A glutamate on a loop, just beyond a helical face rich in glycine and alanine, stands out at this site on the DUF4219 domain-containing protein from Amygdaloideae.

Target sequence: MAGSSGGELRAPIFNGENYDFWSIRMKIIFKSHGLWDFVIKGLDGMDLKKSDESDDQKKKTEESSGKGMVAEVLMKDAKALGLIQGAVSEEILPRISHQETSKGAWSILQQEFHGDK

Starting minibinder, 73 residues: SKREIRMLRLIVLKNEIALLILEVQIQTLEQMHPNGGSPGARRLIRRLKRKAFILRILIFIFGRRLRRAEADS

The two are predicted to dock like this:
């Protein structure tokens, strides 16, 4: 059908309906980019536990390895957050537009829409 | 004081990381919506760009403060 040259970040748009279908497609997209752990686990465990090890050997003064690893983790979460925010309709976006982590944004959508009555 | 220098370096680093995060988020949103996206998405991108601009100012200000503190010690 259509080519996919410009659609690397294609995602289904959540409009408030069919949450289960949308969330499965988003999970697949996150896994294909290595982002799913950030969406589910969040950054809390990584910040608290990893800072002990990274800060001990601290290369921040030289800006070599430690700064790059922390920044990479945060950049991955920012990409996941952007994917979520870009994959919702205009009506849904205000519910999550002020979230600063992918886990925060994902959890709101899950909590509000995952309940089939 | 050496504690002030460490504190200023941390502030600059945190703001630099926050700016990098916003730039990735903005790039992701723009790649998903090359034709502009919804009005809400455009408004979100504009707000994120304003935050990034403010962070650039803070990095500049605290960076100068840091250089002055290092010269005093």
């Amino acid at each position: 059908m259509a080519g996919s040259s410009g659609g690397e970040l294609r995602a289904p748009i959540f409009n408030g309906e069919n949450y289960d279908f949308w969330s499965i497609r988003m999970k697949i997209i996150f896994k294909s980019h290595g982002l799913w752990d950030f969406v589910i686990k969040g950054l809390d465990g990584m910040d608290l536990k990893k800072s002990d090890e990274s800060d001990d050997q601290k290369k921040k003064t030289e800006e070599s390895s430690g700064k790059g690893m922390v920044a990479e983790v945060l950049m991955k979460d920012a990409k996941a957050l952007g994917l979520i925010q870009g994959a919702v309709s205009e009506e849904i976006l205000p519910r999550i537009s002020h979230q600063e982590t992918s886990k925060g944004a994902w959890s709101i959508l899950q909590q509000e829409f995952h309940g089939d009555k | 004081s050496k504690r002030e220098i460490r504190m200023l370096r941390l502030i600059v680093l945190k703001n630099e990381i926050a700016l990098l995060i916003l730039e990735v988020q903005i790039q992701t949103l723009e790649q998903m919506h090359p034709n502009g996206g919804s009005p809400g998405a455009r408004r979100l991108i504009r707000r994120l760009k304003r935050k990034a601009f403010i962070l650039r100012i803070l990095i500049f200000i605290f960076g100068r403060r840091l250089r002055r503190a290092e010269a005093d010690s």

All complexes here were modelled, so the structures and binding outcomes are predictions rather than measurements. At the start, the binder's first helix lay along the target from K67 to A87, while the following loop and second helix met the glutamate, E90, and its neighbors. Each candidate was made from the best design so far and compared with it, and only improvements were carried forward.

## Candidate 1: M32Q

M32Q, at the end of the first helix, was predicted to impair binding severely. Methionine had nestled among target L9, L83, G86 and A87. The more polar glutamine reached only L83 and G86, and binder H33 lost its hydrogen bond to the G86 backbone.

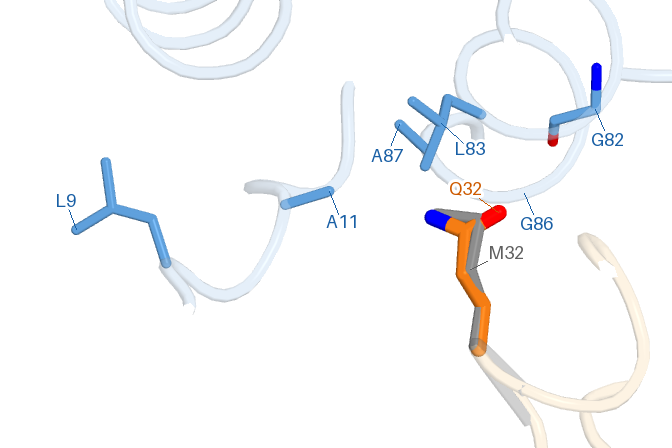
M32Q, with the old side chain gray, the new one orange, and target residues including L9, L83, G86 and A87 blue. In every panel, a dashed line is a polar contact in that particular model; the discussion ignores those that don't recur across predictions.

## Candidate 2: R9F

R9F, early in the first helix, was predicted to be neutral. Neither side chain held a steady contact with the target, and a new hydrogen bond elsewhere, from binder R47 to target H98, brought no evident gain.

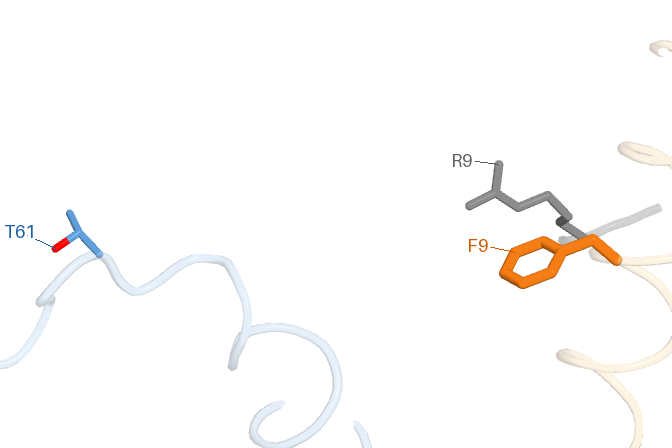
R9F, shown with target T61.

## Candidate 3: L13D

With L13D, the design was expected to be a stronger binder, and the mutation was kept. This first-helix leucine had rested against target K67, whereas aspartate formed a salt bridge with it. Complementing the lysine's charge was probably worth more than the nonpolar contact.

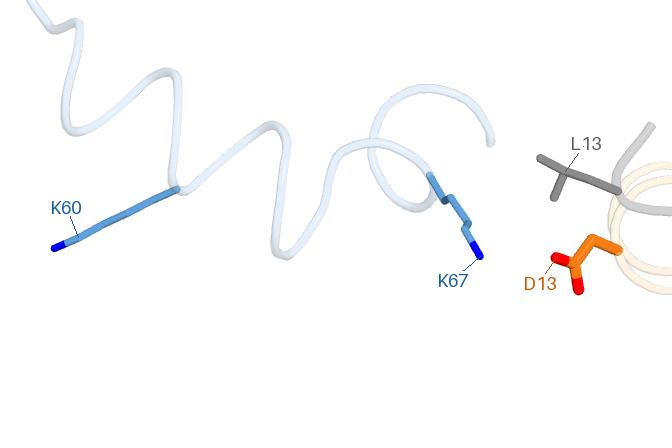
L13D, with target K60 and K67.

## Candidate 4: A41L

A41L was predicted to be beneficial and joined L13D. From the second helix, alanine had only grazed target L93. Leucine was long enough to pack against it, plausibly burying more hydrophobic surface.

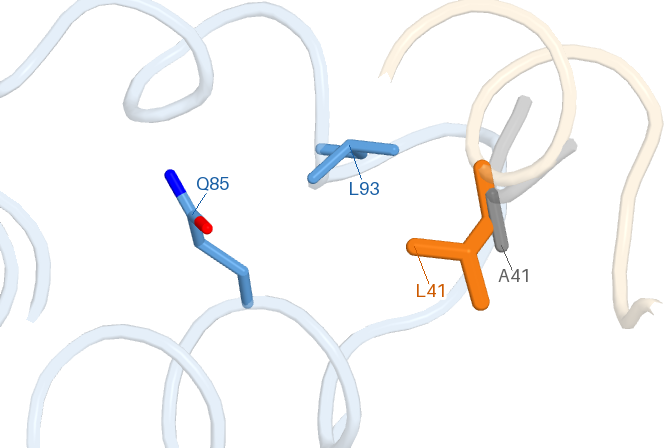
A41L, with target Q85 and L93.

## Candidate 5: M32R

M32R gave a poorer predicted binder. Arginine left the methionine's contacts with target L9, L83, G86 and A87 to lie against R10 and hydrogen-bond to the A11 backbone. These new interactions apparently did not repay the lost nonpolar packing.

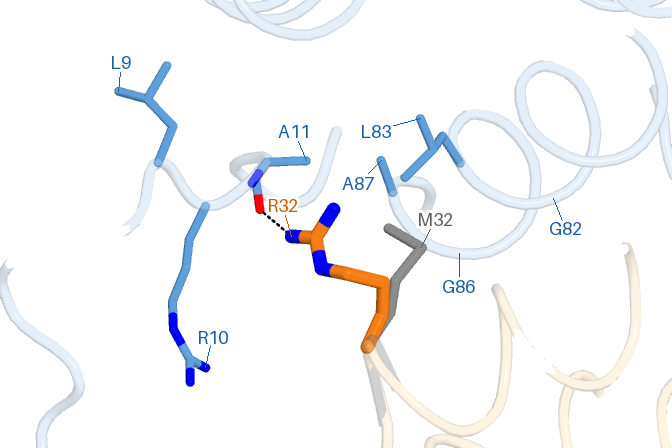
M32R, with target residues including L9, R10, A11 and L83.

## Candidate 6: M32Y

The M32Y design was expected to be a much weaker binder. Of the methionine's target partners, tyrosine retained only L83, although binder P39 gained contact with target E90. A rigid ring probably could not follow the surface as the flexible methionine had.

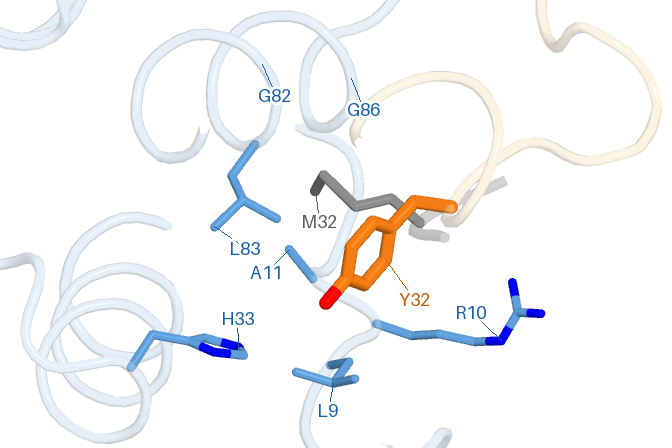
M32Y, with target residues including L9, L83 and G86.

## Candidate 7: M32Q

M32Q, now in the L13D/A41L background, was predicted to be deleterious. Glutamine again touched target L83 and G86 but missed L9 and A87. It added a hydrogen bond to the L83 backbone, and binder T28 reached target K79, yet an amide still seemed a poor substitute for a thioether of similar length.

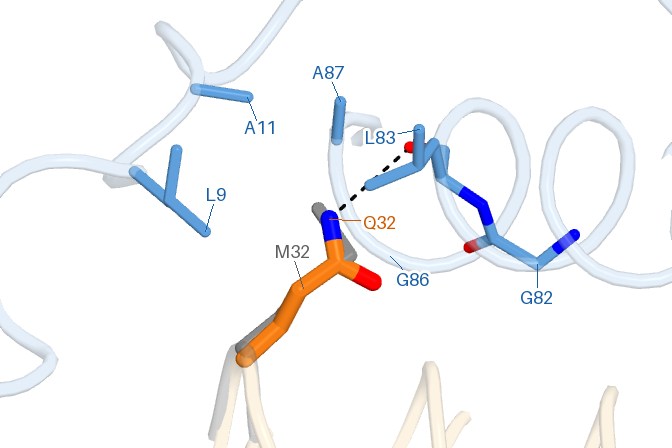
M32Q, with target residues including L83, G86 and A87.

## Candidate 8: E16Q

E16Q left predicted binding about the same. Neither glutamate nor glutamine at this first-helix position engaged the target steadily in this background, so removing the charge presumably cost little.

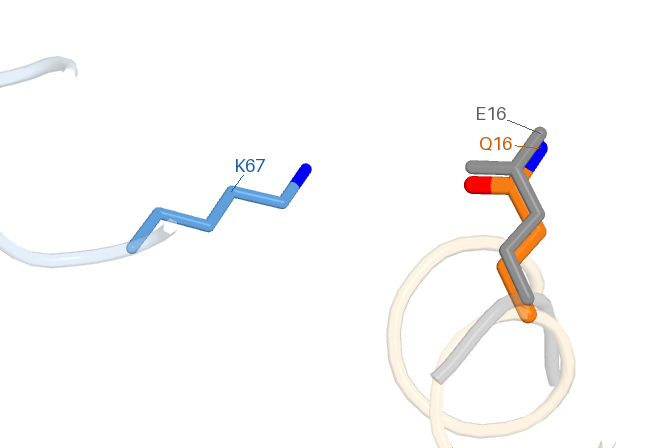
E16Q, shown with target K67.

## Candidate 9: L29N

L29N, in the first helix, was predicted to impair binding. Leucine had covered target G82 and Q85. Asparagine still touched G82 and made hydrogen bonds to Q85 and the backbones of G82 and G86. Elsewhere, binder Q25 gained target A78, and binder P39 replaced S38 in packing against E90. The new bonds may not have offset the cost of stripping water from an amide.

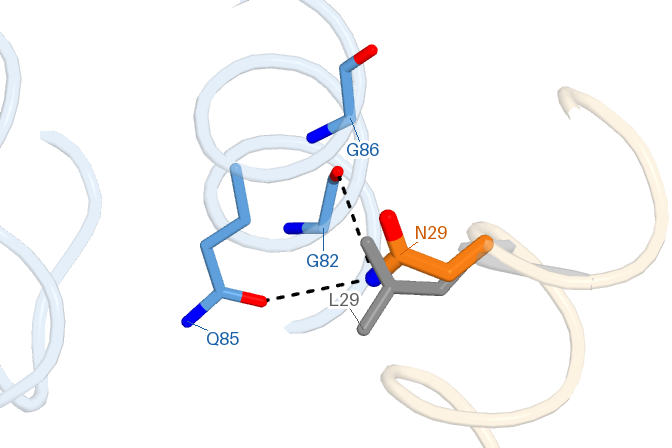
L29N, with target G82, Q85 and G86.

## Candidate 10: I21A

I21A produced a better predicted binder and was carried forward with L13D/A41L. Alanine, midway along the first helix, preserved the contact with target L74. Meanwhile binder I17 gained target V70 and A71, and binder Q25 gained A78, suggesting that the smaller side chain let its neighbors settle closer.

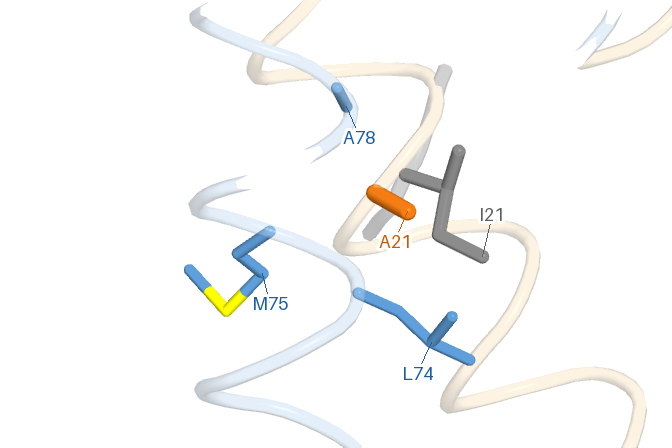
I21A, with target L74, M75 and A78.

## Candidate 11: I17W

The prediction for I17W was neutral. Tryptophan lay against target K67, V70, A71 and L74 just as isoleucine had, so its bulk found no new partner. Binder Q25 lost target A78, and a salt bridge that had by then formed between binder E16 and K67 also disappeared.

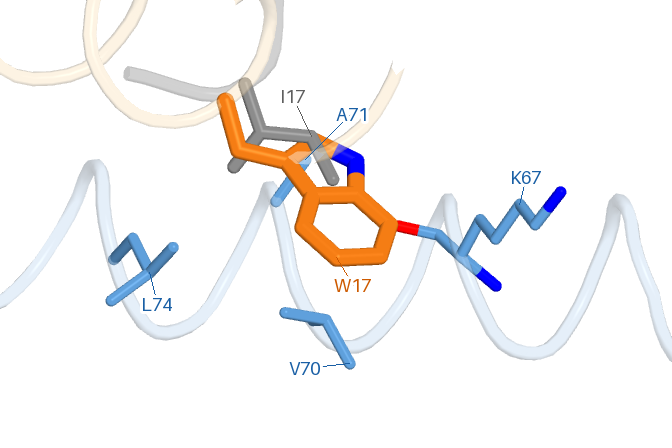
I17W, with target K67, V70, A71 and L74.

## Candidate 12: T28D

T28D was predicted to be strongly deleterious. This first-helix threonine had sat against target G82 and L83. Aspartate traded G82 for a salt bridge with K79 and hydrogen-bonded to the L83 backbone, while binder M32 lost target L9. Partly burying a charge and disturbing the methionine probably outweighed those bonds.

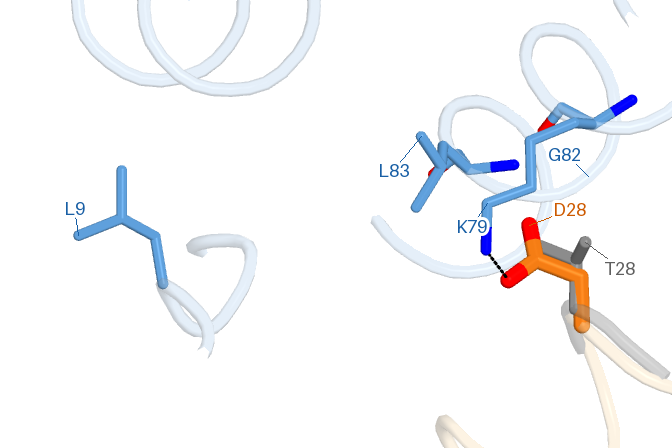
T28D, with target L9, K79, G82 and L83.

## Candidate 13: R47L

R47L was expected to make the binder neither stronger nor weaker. The second-helix arginine had hydrogen-bonded to the backbone of target S97, and leucine made no lasting contact, so that bond seemed to contribute little.

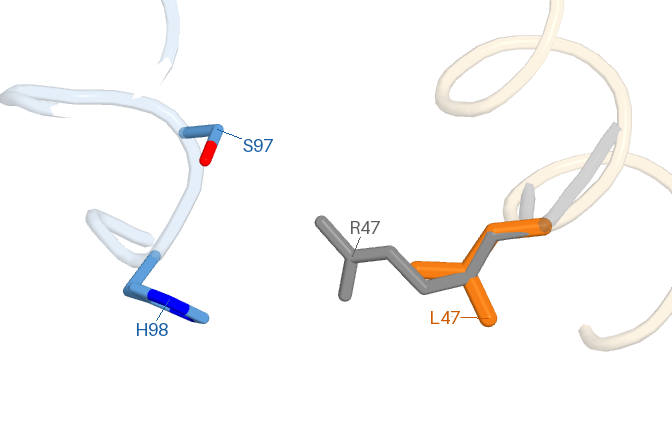
R47L, with target S97 and H98.

## Candidate 14: G40F

G40F, near the start of the second helix, was predicted to be neutral. Phenylalanine kept the backbone hydrogen bond to target E90 and added packing against L93, P94 and S97, while binder L44 also reached L93. Loss of the salt bridge from binder R43 to E90 may have offset some of this, but the contacts do not fully explain the result.

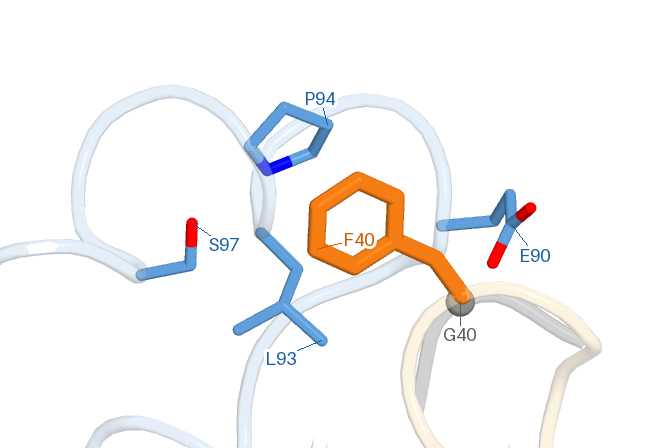
G40F, with target E90, L93, P94 and S97.

## Candidate 15: Q31E

Q31E gave a comparable predicted binder. Late in the first helix, glutamine had shared a backbone-to-backbone hydrogen bond with target L9, which glutamate only brushed. That bond appeared dispensable.

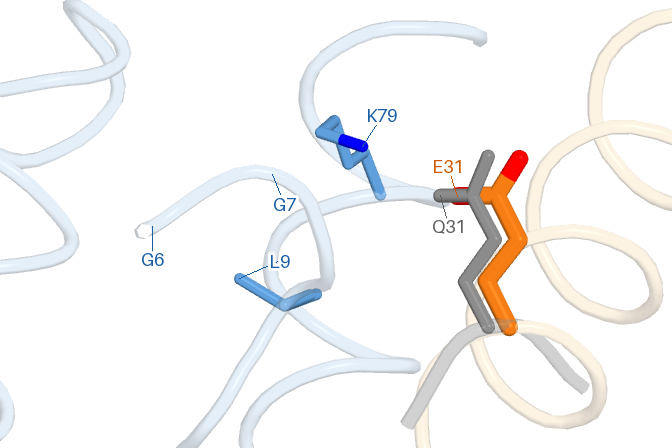
Q31E, with target G6, G7, L9 and K79.

## Candidate 16: L44Y

Predicted binding hardly changed with L44Y in the second helix. Tyrosine kept the leucine's contact with target Q85, hydrogen-bonded to it and extended to L93 and S97. Losses elsewhere may have balanced this: binder Q25 and H33 stopped packing against target A78 and G86, respectively, and binder S38 lost its hydrogen bond to E90.

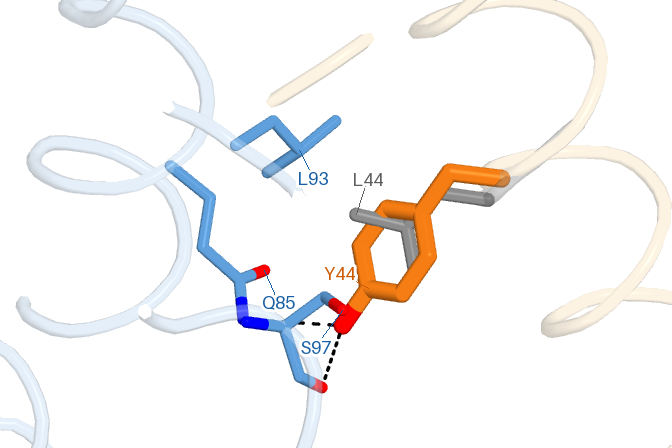
L44Y, with target Q85, L93 and S97.

## Candidate 17: P39R

P39R was predicted neither to improve nor to impair binding. Proline, at the head of the second helix, had scarcely met target E90, whereas arginine made a backbone hydrogen bond and a salt bridge to it. Binder R43 lost its own bridge, so one arginine seemed simply to replace another.

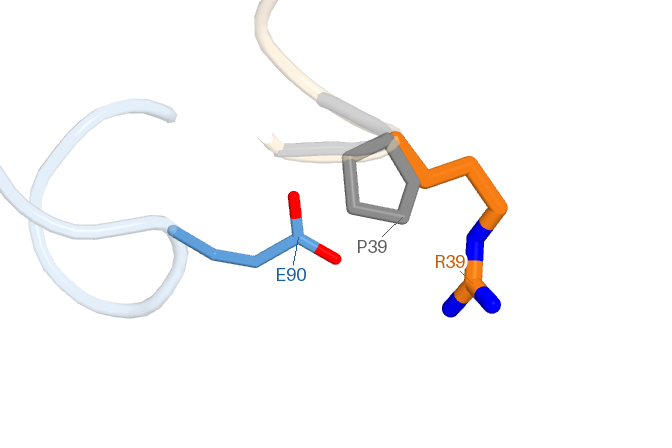
P39R, shown with target E90.

## Candidate 18: L29P

L29P came out neutral in the prediction. Proline retained target G82 but lost Q85, and binder Q25 lost target A78. Proline usually strains a helix, and the contacts do not explain this tolerance, though unlike asparagine it brought no polar side chain into the interface.

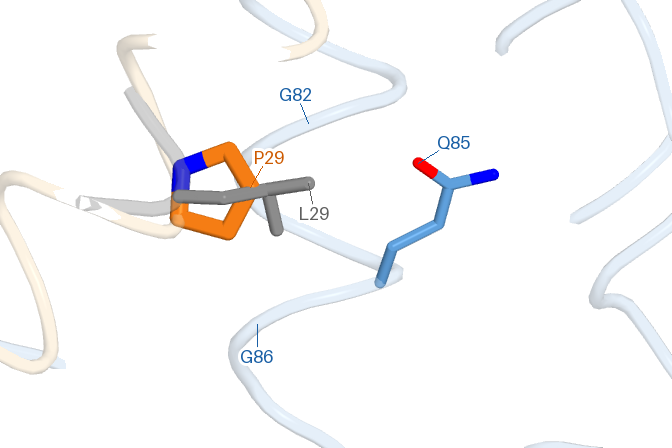
L29P, with target G82, Q85 and G86.

## Candidate 19: R43K

With R43K, the design was expected to bind about as well as before. Lysine preserved the positive charge on the second helix but had no steady target contact, suggesting that the arginine's salt bridge with target E90 added little.

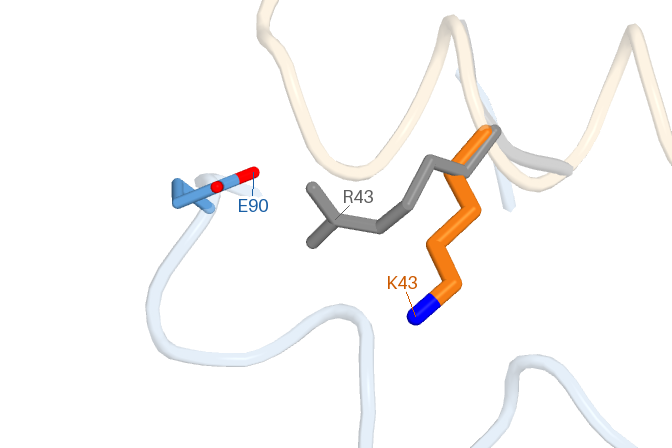
R43K, shown with target E90.

## The resulting design

The best design overall was candidate 10, L13D/I21A/A41L, which was expected to be a much stronger binder than the start.

Final sequence: SKREIRMLRLIVDKNEIALLALEVQIQTLEQMHPNGGSPGLRRLIRRLKRKAFILRILIFIFGRRLRRAEADS

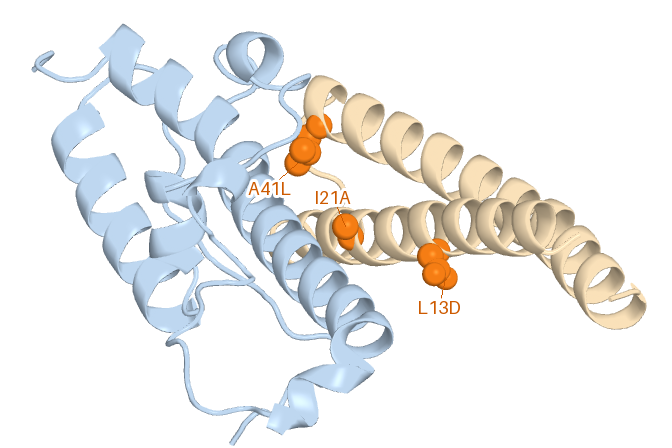
The whole final complex, with the target pale blue, the binder pale orange and the side chains of L13D/I21A/A41L as orange spheres.

## What this target wants

The predictions favored a first helix fitted closely to the target's helical face through binder I17, L20, A21, V24, Q25, T28, L29 and M32. Along it, they preferred an acidic side chain at position 13 opposite target K67, a small one at 21 against L74, and flexible, nonpolar methionine at 32 among L9, L83, G86 and A87. On the second helix, they favored a hydrophobic residue at 41 long enough to reach target L93.

The changes to avoid were glutamine, arginine or tyrosine at binder position 32, aspartate at 28 and asparagine at 29. All were predicted to impair binding, even where they added hydrogen bonds or a salt bridge. Aromatic bulk at 17, 40 or 44 and rearranged charges around target E90 made little predicted difference. Close, largely nonpolar packing around target G82, L83 and G86 appeared to be the feature most worth preserving.